Target, a RidA family protein from Alphaproteobacteria: MPETRAPENGKAEHRKHRTGSPFEQAAAYSRAVRKGQFVYVSGTTGYDYAAMEMPADVADQARNCLTTIAASLAALDASMSDIVQARYYVTKPEYFETVAPVLAEYLGGIDPAATMIVCDLIRPEMLIEIEVTAQLDQEKA

Starting binder, a nanobody: EVQLVESGGGLVQAGESLRLSCAASGSIDDMSMVGWYRQPPGKQREGVAAILFFGIKQYAESVKGRFAISKANAKNTVYLQMNSLRPEDTAVYYCKVLRGTDSYWGQGTQVTVSS

The predicted pose of the binder on its target:
């Protein structure tokens, strides 16, 4: 029974998306969480779970991040166009020039509010991690 | 620089087991990950099993419940126990270690499973 009772049922939608990644169990987190009209996607590295590979190149890692984010949003009935905020964590300042064309390819026209920070990530093979928040339009009658 | 040598491959019947070993020339304690990959005839290489950081293990869906990856750090060796083998498991099996962004591969060992 969908949202036909929205006025009487003031409860926001609350769904969790998990991919079965062993890290999700080990660290007690979800790939993404939807609460109401907001979708919070966990920090996403360039690890390719299907291939079991971490690309050596930061641009390839960024593509993997964004591909995984897109799939995570889709699993909770959202899309990349719903992203309103993005945070990029890179391990070197020169990576901005390398990843910027990838960001433009995937997020151009969506243009979320964004921050990029240079910092360590939890493993040396991780060159970029991306965190996004999406907001869906309120359902209309 | 890390050298890897796989062993334990061979010809087996469907339903049988094999154990693959991968001996590393140096310590594997500080690797970002260690894993087994396979290349079936005429196909791209695919991931089979990996040990990630914190000892967390990942398996391809097609091998879950049948294969088990392990490592013995004191022996610098990675293992793949393959049970209930099927003809579709036929492939050259490679071990790989990742140190930072650098990958090191073994030369591979052939596993052939006849029906």
């Amino acid at each position: 029974m969908p949202e036909t009772r929205a006025p009487e049922n003031g409860k926001a939608e609350h769904r969790k998306h998990r991919t079965g990644s062993p890290f999700e169990q080990a660290a007690a987190y979800s790939r993404a969480v939807r609460k109401g009209q907001f979708v919070y996607v966990s920090g996403t590295t360039g690890y390719d779970y299907a291939a079991m590979e971490m690309p050596a190149d930061v641009a390839d890692q960024a593509r993997n991040c964004l591909t995984t984010i897109a799939a995570s949003l889709a699993a909770l009935d959202a899309s990349m166009s719903d992203i309103v905020q993005a945070r990029y964590y890179v391990t070197k300042p020169e990576y901005f020039e390398t990843v910027a064309p990838v960001l433009a390819e995937y997020l151009g026209g969506i243009d979320p509010a964004a921050t990029m920070i240079v910092c360590d990530l939890i493993r040396p093979e991780m060159l970029i991690e991306i965190e996004v928040t999406a907001q869906l339009d309120q359902e209309k009658a | 620089e890390v050298q890897l040598v796989e062993s334990g491959g061979g010809l087996v019947q469907a339903g049988e087991s094999l154990r693959l070993s991968c001996a590393a020339s140096g310590s594997i304690d500080d690797m970002s990950m260690v894993g087994w990959y396979r290349q079936p005839p005429g196909k791209q290489r695919e991931g089979v099993a990996a040990i990630l950081f914190f000892g967390i293990k990942q398996y391809a869906e097609s091998v879950k419940g049948r294969f088990a990856i392990s490592k013995a750090n004191a022996k610098n060796t990675v293992y793949l126990q393959m049970n209930s083998l099927r003809p579709e498991d036929t492939a050259v099996y490679y071990c790989k270690v990742l140190r930072g962004t650098d990958s090191y591969w073994g030369q591979g060992t052939q596993v052939t499973v006849s029906s």

The target site comprises a helical patch around Pro22 and Phe23, a loop carrying Tyr47, Tyr49, Met52 and Glu53, and another loop spanning Ile122 to Leu127. Numbering is sequential along each chain, not an antibody scheme. All structures and effects on binding here are computed predictions, not laboratory measurements.

## Trial 1

Q: Binder Phe53, in CDR2, rests against target Phe23, Ile122, Arg123 and Met126, while Gly100, in CDR3, grazes target Pro124 and Glu125. Would F53K+G100E make the complex more or less stable?

A: Much less stable, by prediction. No reliable pose emerges, perhaps because a charged lysine suits this largely hydrophobic patch poorly, though either mutation could be responsible.

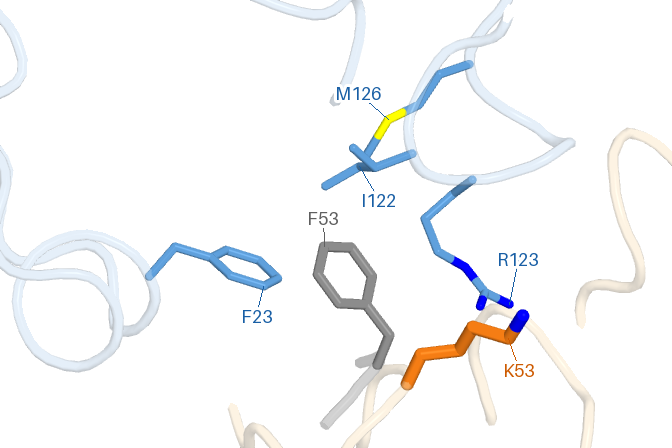
F53K overlaid on the earlier pose near target Phe23, Ile122, Arg123 and Met126, with the old side chain gray, the new orange and target residues blue. Throughout, dashed lines are the polar contacts of just the one model drawn; the text counts only contacts that most of the models share.

## Trial 2

Q: Binder Ser32, in CDR1, brushes target Arg123, and Gly100 borders the same loop. Before we order S32R+G100Y, does it hurt binding?

A: Yes, predicted binding suffers badly. The binder cannot be placed with confidence; two bulky side chains may crowd that loop.

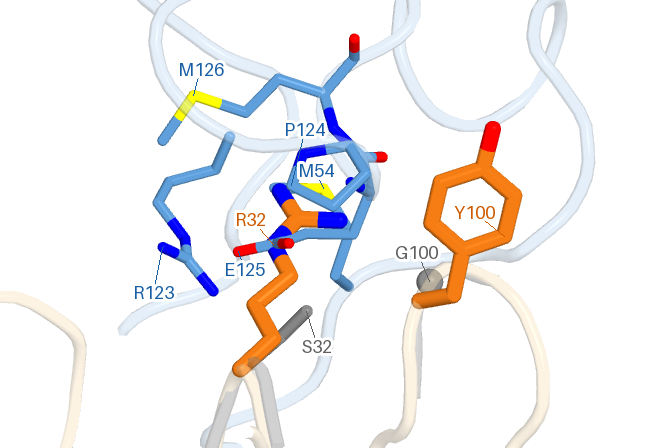
S32R+G100Y overlaid on the earlier pose, beside target Arg123, Pro124 and Glu125.

## Trial 3

Q: F53Y adds a hydroxyl to the binder ring lying against target Phe23, Ile122, Arg123 and Met126. Should it be avoided?

A: No, it boosts predicted binding, and this design becomes the parent for further mutations. Tyrosine keeps the same neighbors, so the contacts leave the gain unexplained.

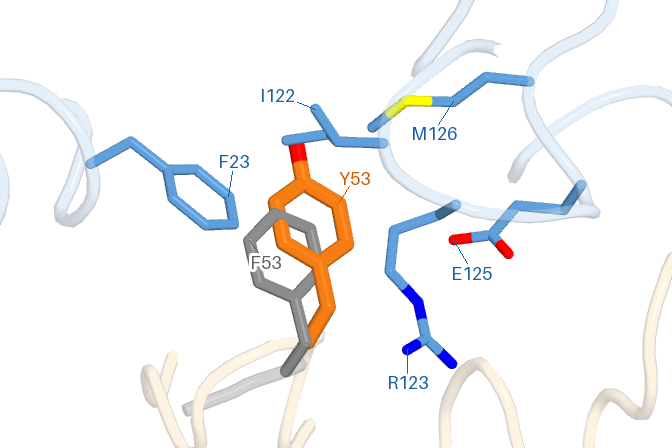
F53Y among target Phe23, Ile122, Arg123 and Met126.

## Trial 4

Q: Binder Tyr53 occupies that patch, Phe54 meets target Ile122, and Gly100 skims target Pro124 and Glu125. What is Y53I+F54L+G100Y likely to do to binding?

A: The prediction is a steep decline, with no dependable pose. Losing two aromatic rings may remove needed packing, or the bulk at 100 may interfere.

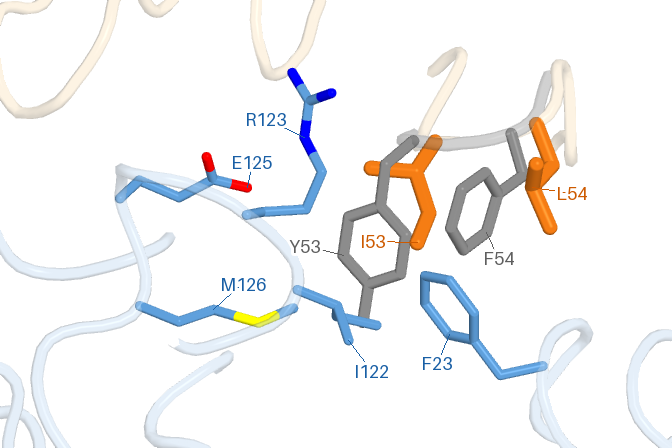
Y53I+F54L near target Phe23, Ile122 and Met126.

## Trial 5

Q: Binder Met31 grazes target Arg123, and Leu52 contacts target Phe23 and Tyr47. Binder Gln58 touches target Met52 and hydrogen-bonds to Tyr47 and the Tyr49 backbone. With M31A+L52F+Q58N, is the complex more or less stable?

A: More stable in the model, making this the parent. Binder Phe52 reaches target Phe23, Tyr47, Tyr49 and Met52, while Asn58 keeps the backbone bond. Binder Met33 and Ala50 now meet target Met52, and Ser32 bonds to target Arg123. The larger ring plausibly fills this aromatic patch better, although the mutations are not separated here.

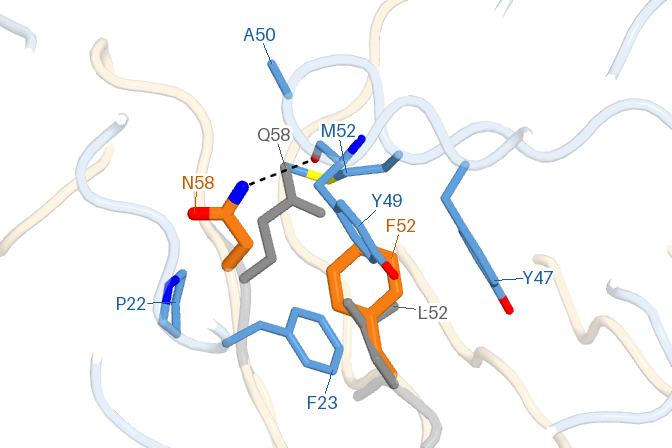
L52F+Q58N with target Phe23, Tyr47, Tyr49 and Met52.

## Trial 6

Q: Binder Met33 touches target Met52, Ile56 covers target Pro22 and Phe23, and Thr101 meets target Ala56 and Leu127. Does M33L+I56L+T101Y hurt binding?

A: Yes, modelled binding suffers. Leu33 makes only glancing contact, Leu56 shifts to target Thr19 and Tyr49, and Tyr101 bonds to the target's Pro124 backbone. These contacts apparently fail to repay the lost packing.

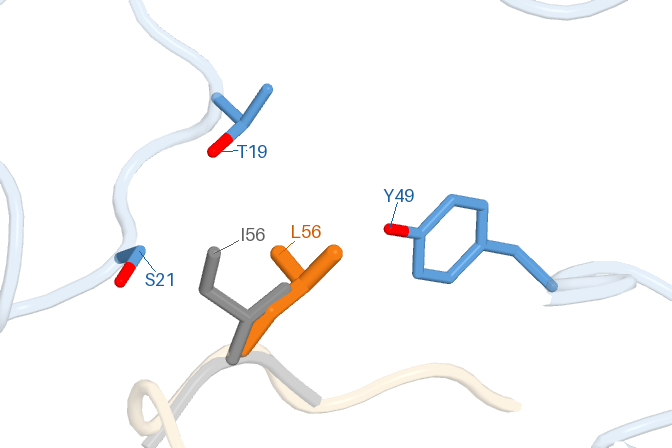
I56L near target Thr19, Ser21 and Tyr49, with the old binder overlaid on the new pose.

## Trial 7

Q: Binder Met33 lies against target Met52, Lys57 brushes target Pro22, and Lys96 forms a salt bridge with target Glu53. Should M33F+K57L+K96N be avoided?

A: Yes, predicted binding drops sharply, leaving no trustworthy pose. Crowding at 33 or loss of the charge pair could contribute.

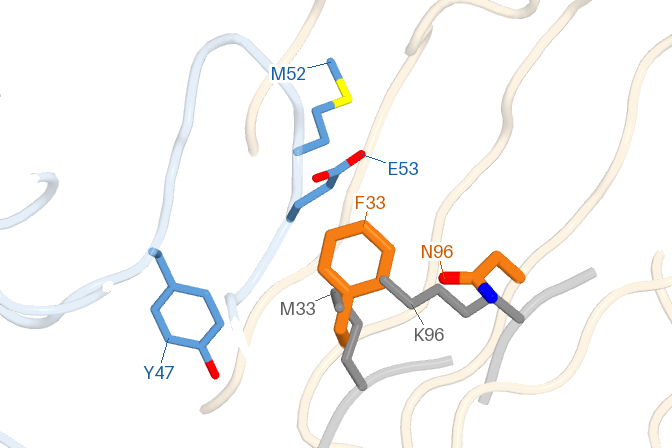
M33F+K96N beside target Tyr47, Met52 and Glu53.

## Trial 8

Q: Binder Phe52 spans target Phe23, Tyr47, Tyr49 and Met52, while Gly100 just reaches target Pro124 and Glu125. What is F52L+G100T likely to do?

A: It is expected to diminish binding greatly. Thr100 leans on target Pro124, but Leu52 misses target Met52, and binder Asp30 and Ser32 lose their hydrogen bonds to target Arg123. Either mutation may unsettle the fit.

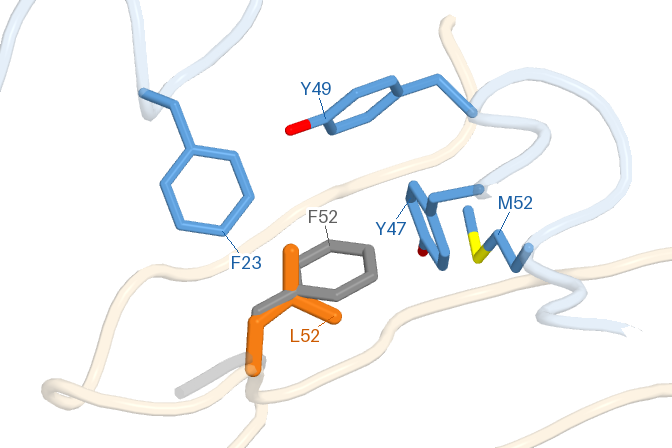
F52L with target Phe23, Tyr47, Tyr49 and Met52.

## Trial 9

Q: Next to Phe52 in that patch, binder Tyr53 now hydrogen-bonds to target Tyr49; binder Asp102 has no lasting contact. Would F52L+Y53F+D102T leave the complex more or less stable?

A: Far less stable, as computed. Phe53 cannot make that bond, and binder positions 50 and 52 both lose target Met52, suggesting that the CDR2 reversions matter.

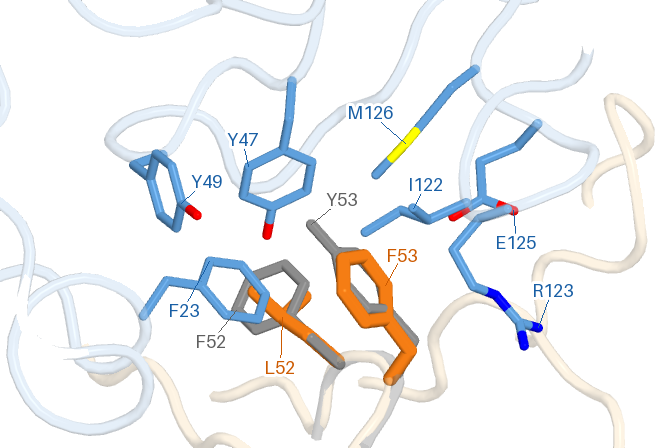
F52L+Y53F near target Phe23, Tyr47, Tyr49 and Arg123.

## Trial 10

Q: Binder Ala50 sits against target Met52. Before A50I goes on order, does it hurt binding?

A: Yes, severely, according to the prediction. Ile50 still touches target Met52, but binder Met33 and Phe52 no longer do, and Tyr53 loses target Tyr47. The branched side chain probably displaces its neighbors' packing.

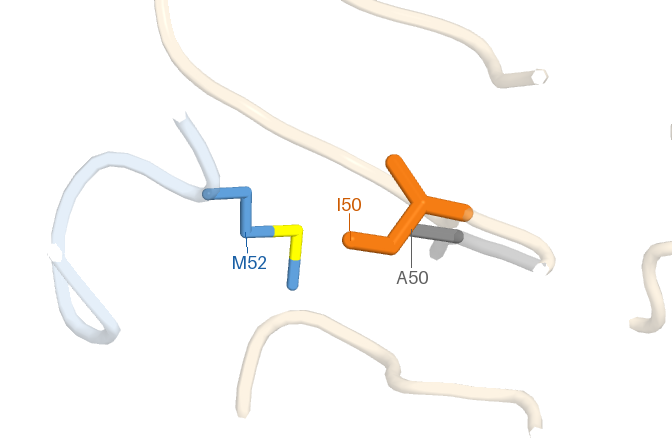
A50I beside target Met52.

## Trial 11

Q: Binder Ser32 hydrogen-bonds to target Arg123 and Glu125, and Phe52 nestles among the target's aromatic rings. Should S32R+F52N be avoided?

A: Yes, computed binding falls steeply, and no convincing pose appears. Arginine may be repelled by target Arg123, while small, polar asparagine seems a poor substitute for the ring.

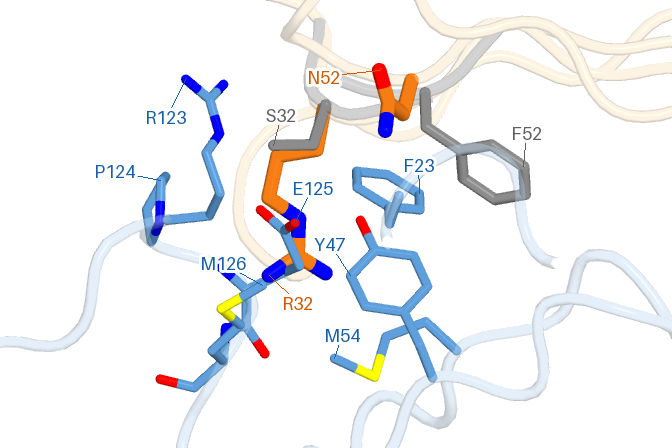
S32R+F52N overlaid on the earlier pose, with target Phe23, Tyr47, Arg123 and Glu125.

## Trial 12

Q: Binder Ala31 skims target Arg123, while Ser32 and Phe52 hold the contacts just described. What is A31R+S32A+F52I likely to do?

A: It is predicted to weaken binding greatly. The Arg31 backbone bonds to target Arg123, but the serine's bonds vanish and Ile52 loses target Tyr47 and Met52. Binder Tyr37 also loses its bond to the Met52 backbone. Together, these losses probably outweigh the gains.

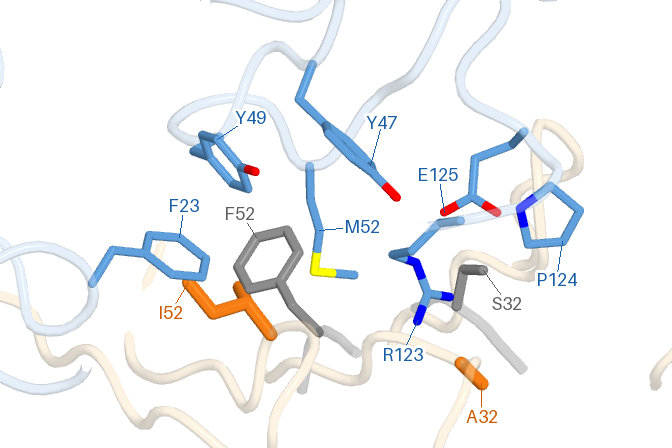
S32A+F52I among target Phe23, Tyr47, Met52 and Arg123.

## Trial 13

Q: Binder Ser32 bonds to target Arg123 and Glu125, whereas Gly55 has no persistent target contact. Would S32G+G55D make the complex more or less stable?

A: More stable, by prediction, so this becomes the parent. The Gly32 backbone hydrogen-bonds to target Tyr47, which binder Leu98 now also touches. Glycine's flexibility may permit this fit, though Asp55 could contribute.

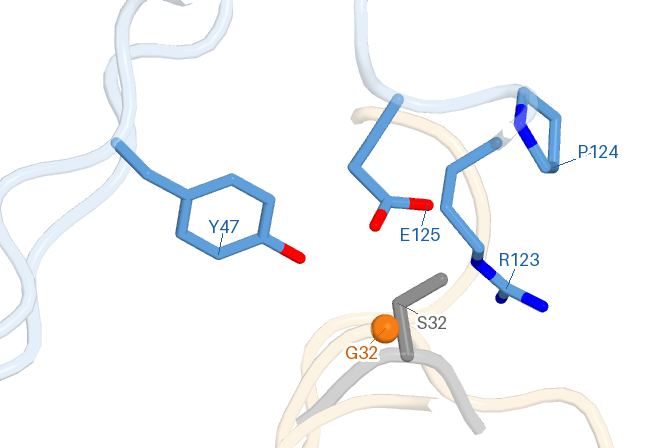
S32G with target Tyr47, Arg123 and Glu125.

## Trial 14

Q: Binder Phe52 still contacts target Phe23, Tyr47, Tyr49 and Met52. Does F52V alone hurt binding?

A: Yes, predicted binding suffers heavily. Val52 retains only target Tyr47, and binder Tyr53 loses its bond to target Tyr49. Valine appears too short to span the patch.

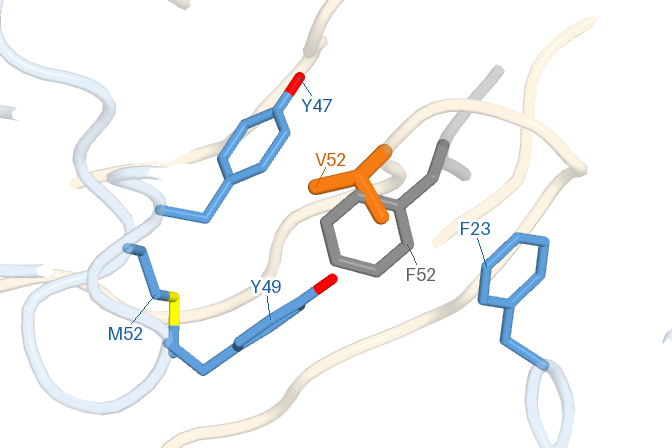
F52V near target Phe23, Tyr47, Tyr49 and Met52.

## Trial 15

Q: In this parent, binder Lys96 only grazes target Met52. Should K96F be avoided?

A: Yes, modelled binding drops. Phe96 finds no stable partner, and binder Thr101 loses target Ala56, Glu125 and Leu127, suggesting that the ring shifts CDR3.

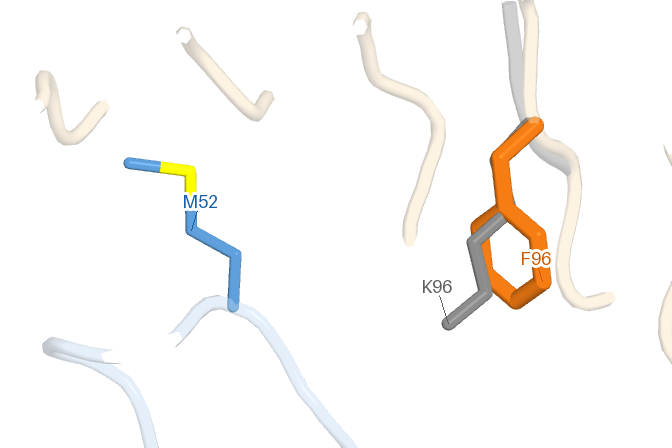
K96F beside target Met52.

## What the target wants

The best design, from trial 13, carries M31A+S32G+L52F+F53Y+G55D+Q58N. It is predicted to bind far better than the start, with a confidently modelled interface.

Final sequence: EVQLVESGGGLVQAGESLRLSCAASGSIDDAGMVGWYRQPPGKQREGVAAIFYFDIKNYAESVKGRFAISKANAKNTVYLQMNSLRPEDTAVYYCKVLRGTDSYWGQGTQVTVSS

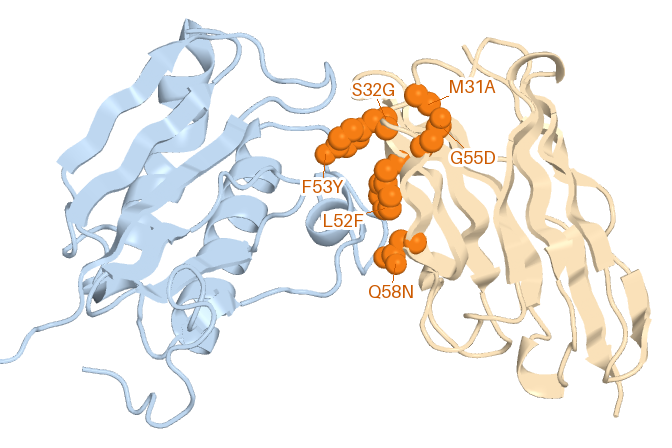
The final complex, with the target pale blue, the binder pale orange and side chains that differ from the start as orange spheres.

The predictions favor an aromatic CDR2 core. Binder Phe52 spans target Phe23, Tyr47, Tyr49 and Met52, while binder Tyr53 bonds to target Tyr49 and reaches Arg123 and Met126. Hydrophobic Phe54 and Ile56 flank this pair.

Around target Met52, they favor a small Ala50 alongside binder Met33 and framework Tyr37. Hydrogen bonds link the binder's Asp30 and Gly32 backbones to target Arg123 and Tyr47, and binder Asn58 to the target's Tyr49 backbone. Binder Leu98 and Thr101 supply the CDR3 packing.

Single mutations argue against shrinking binder position 52, enlarging 50 or placing a ring at 96. Nonaromatic residues at 53, arginine at 32 and replacements for Gly100 also look unfavorable, although they appear only alongside other mutations.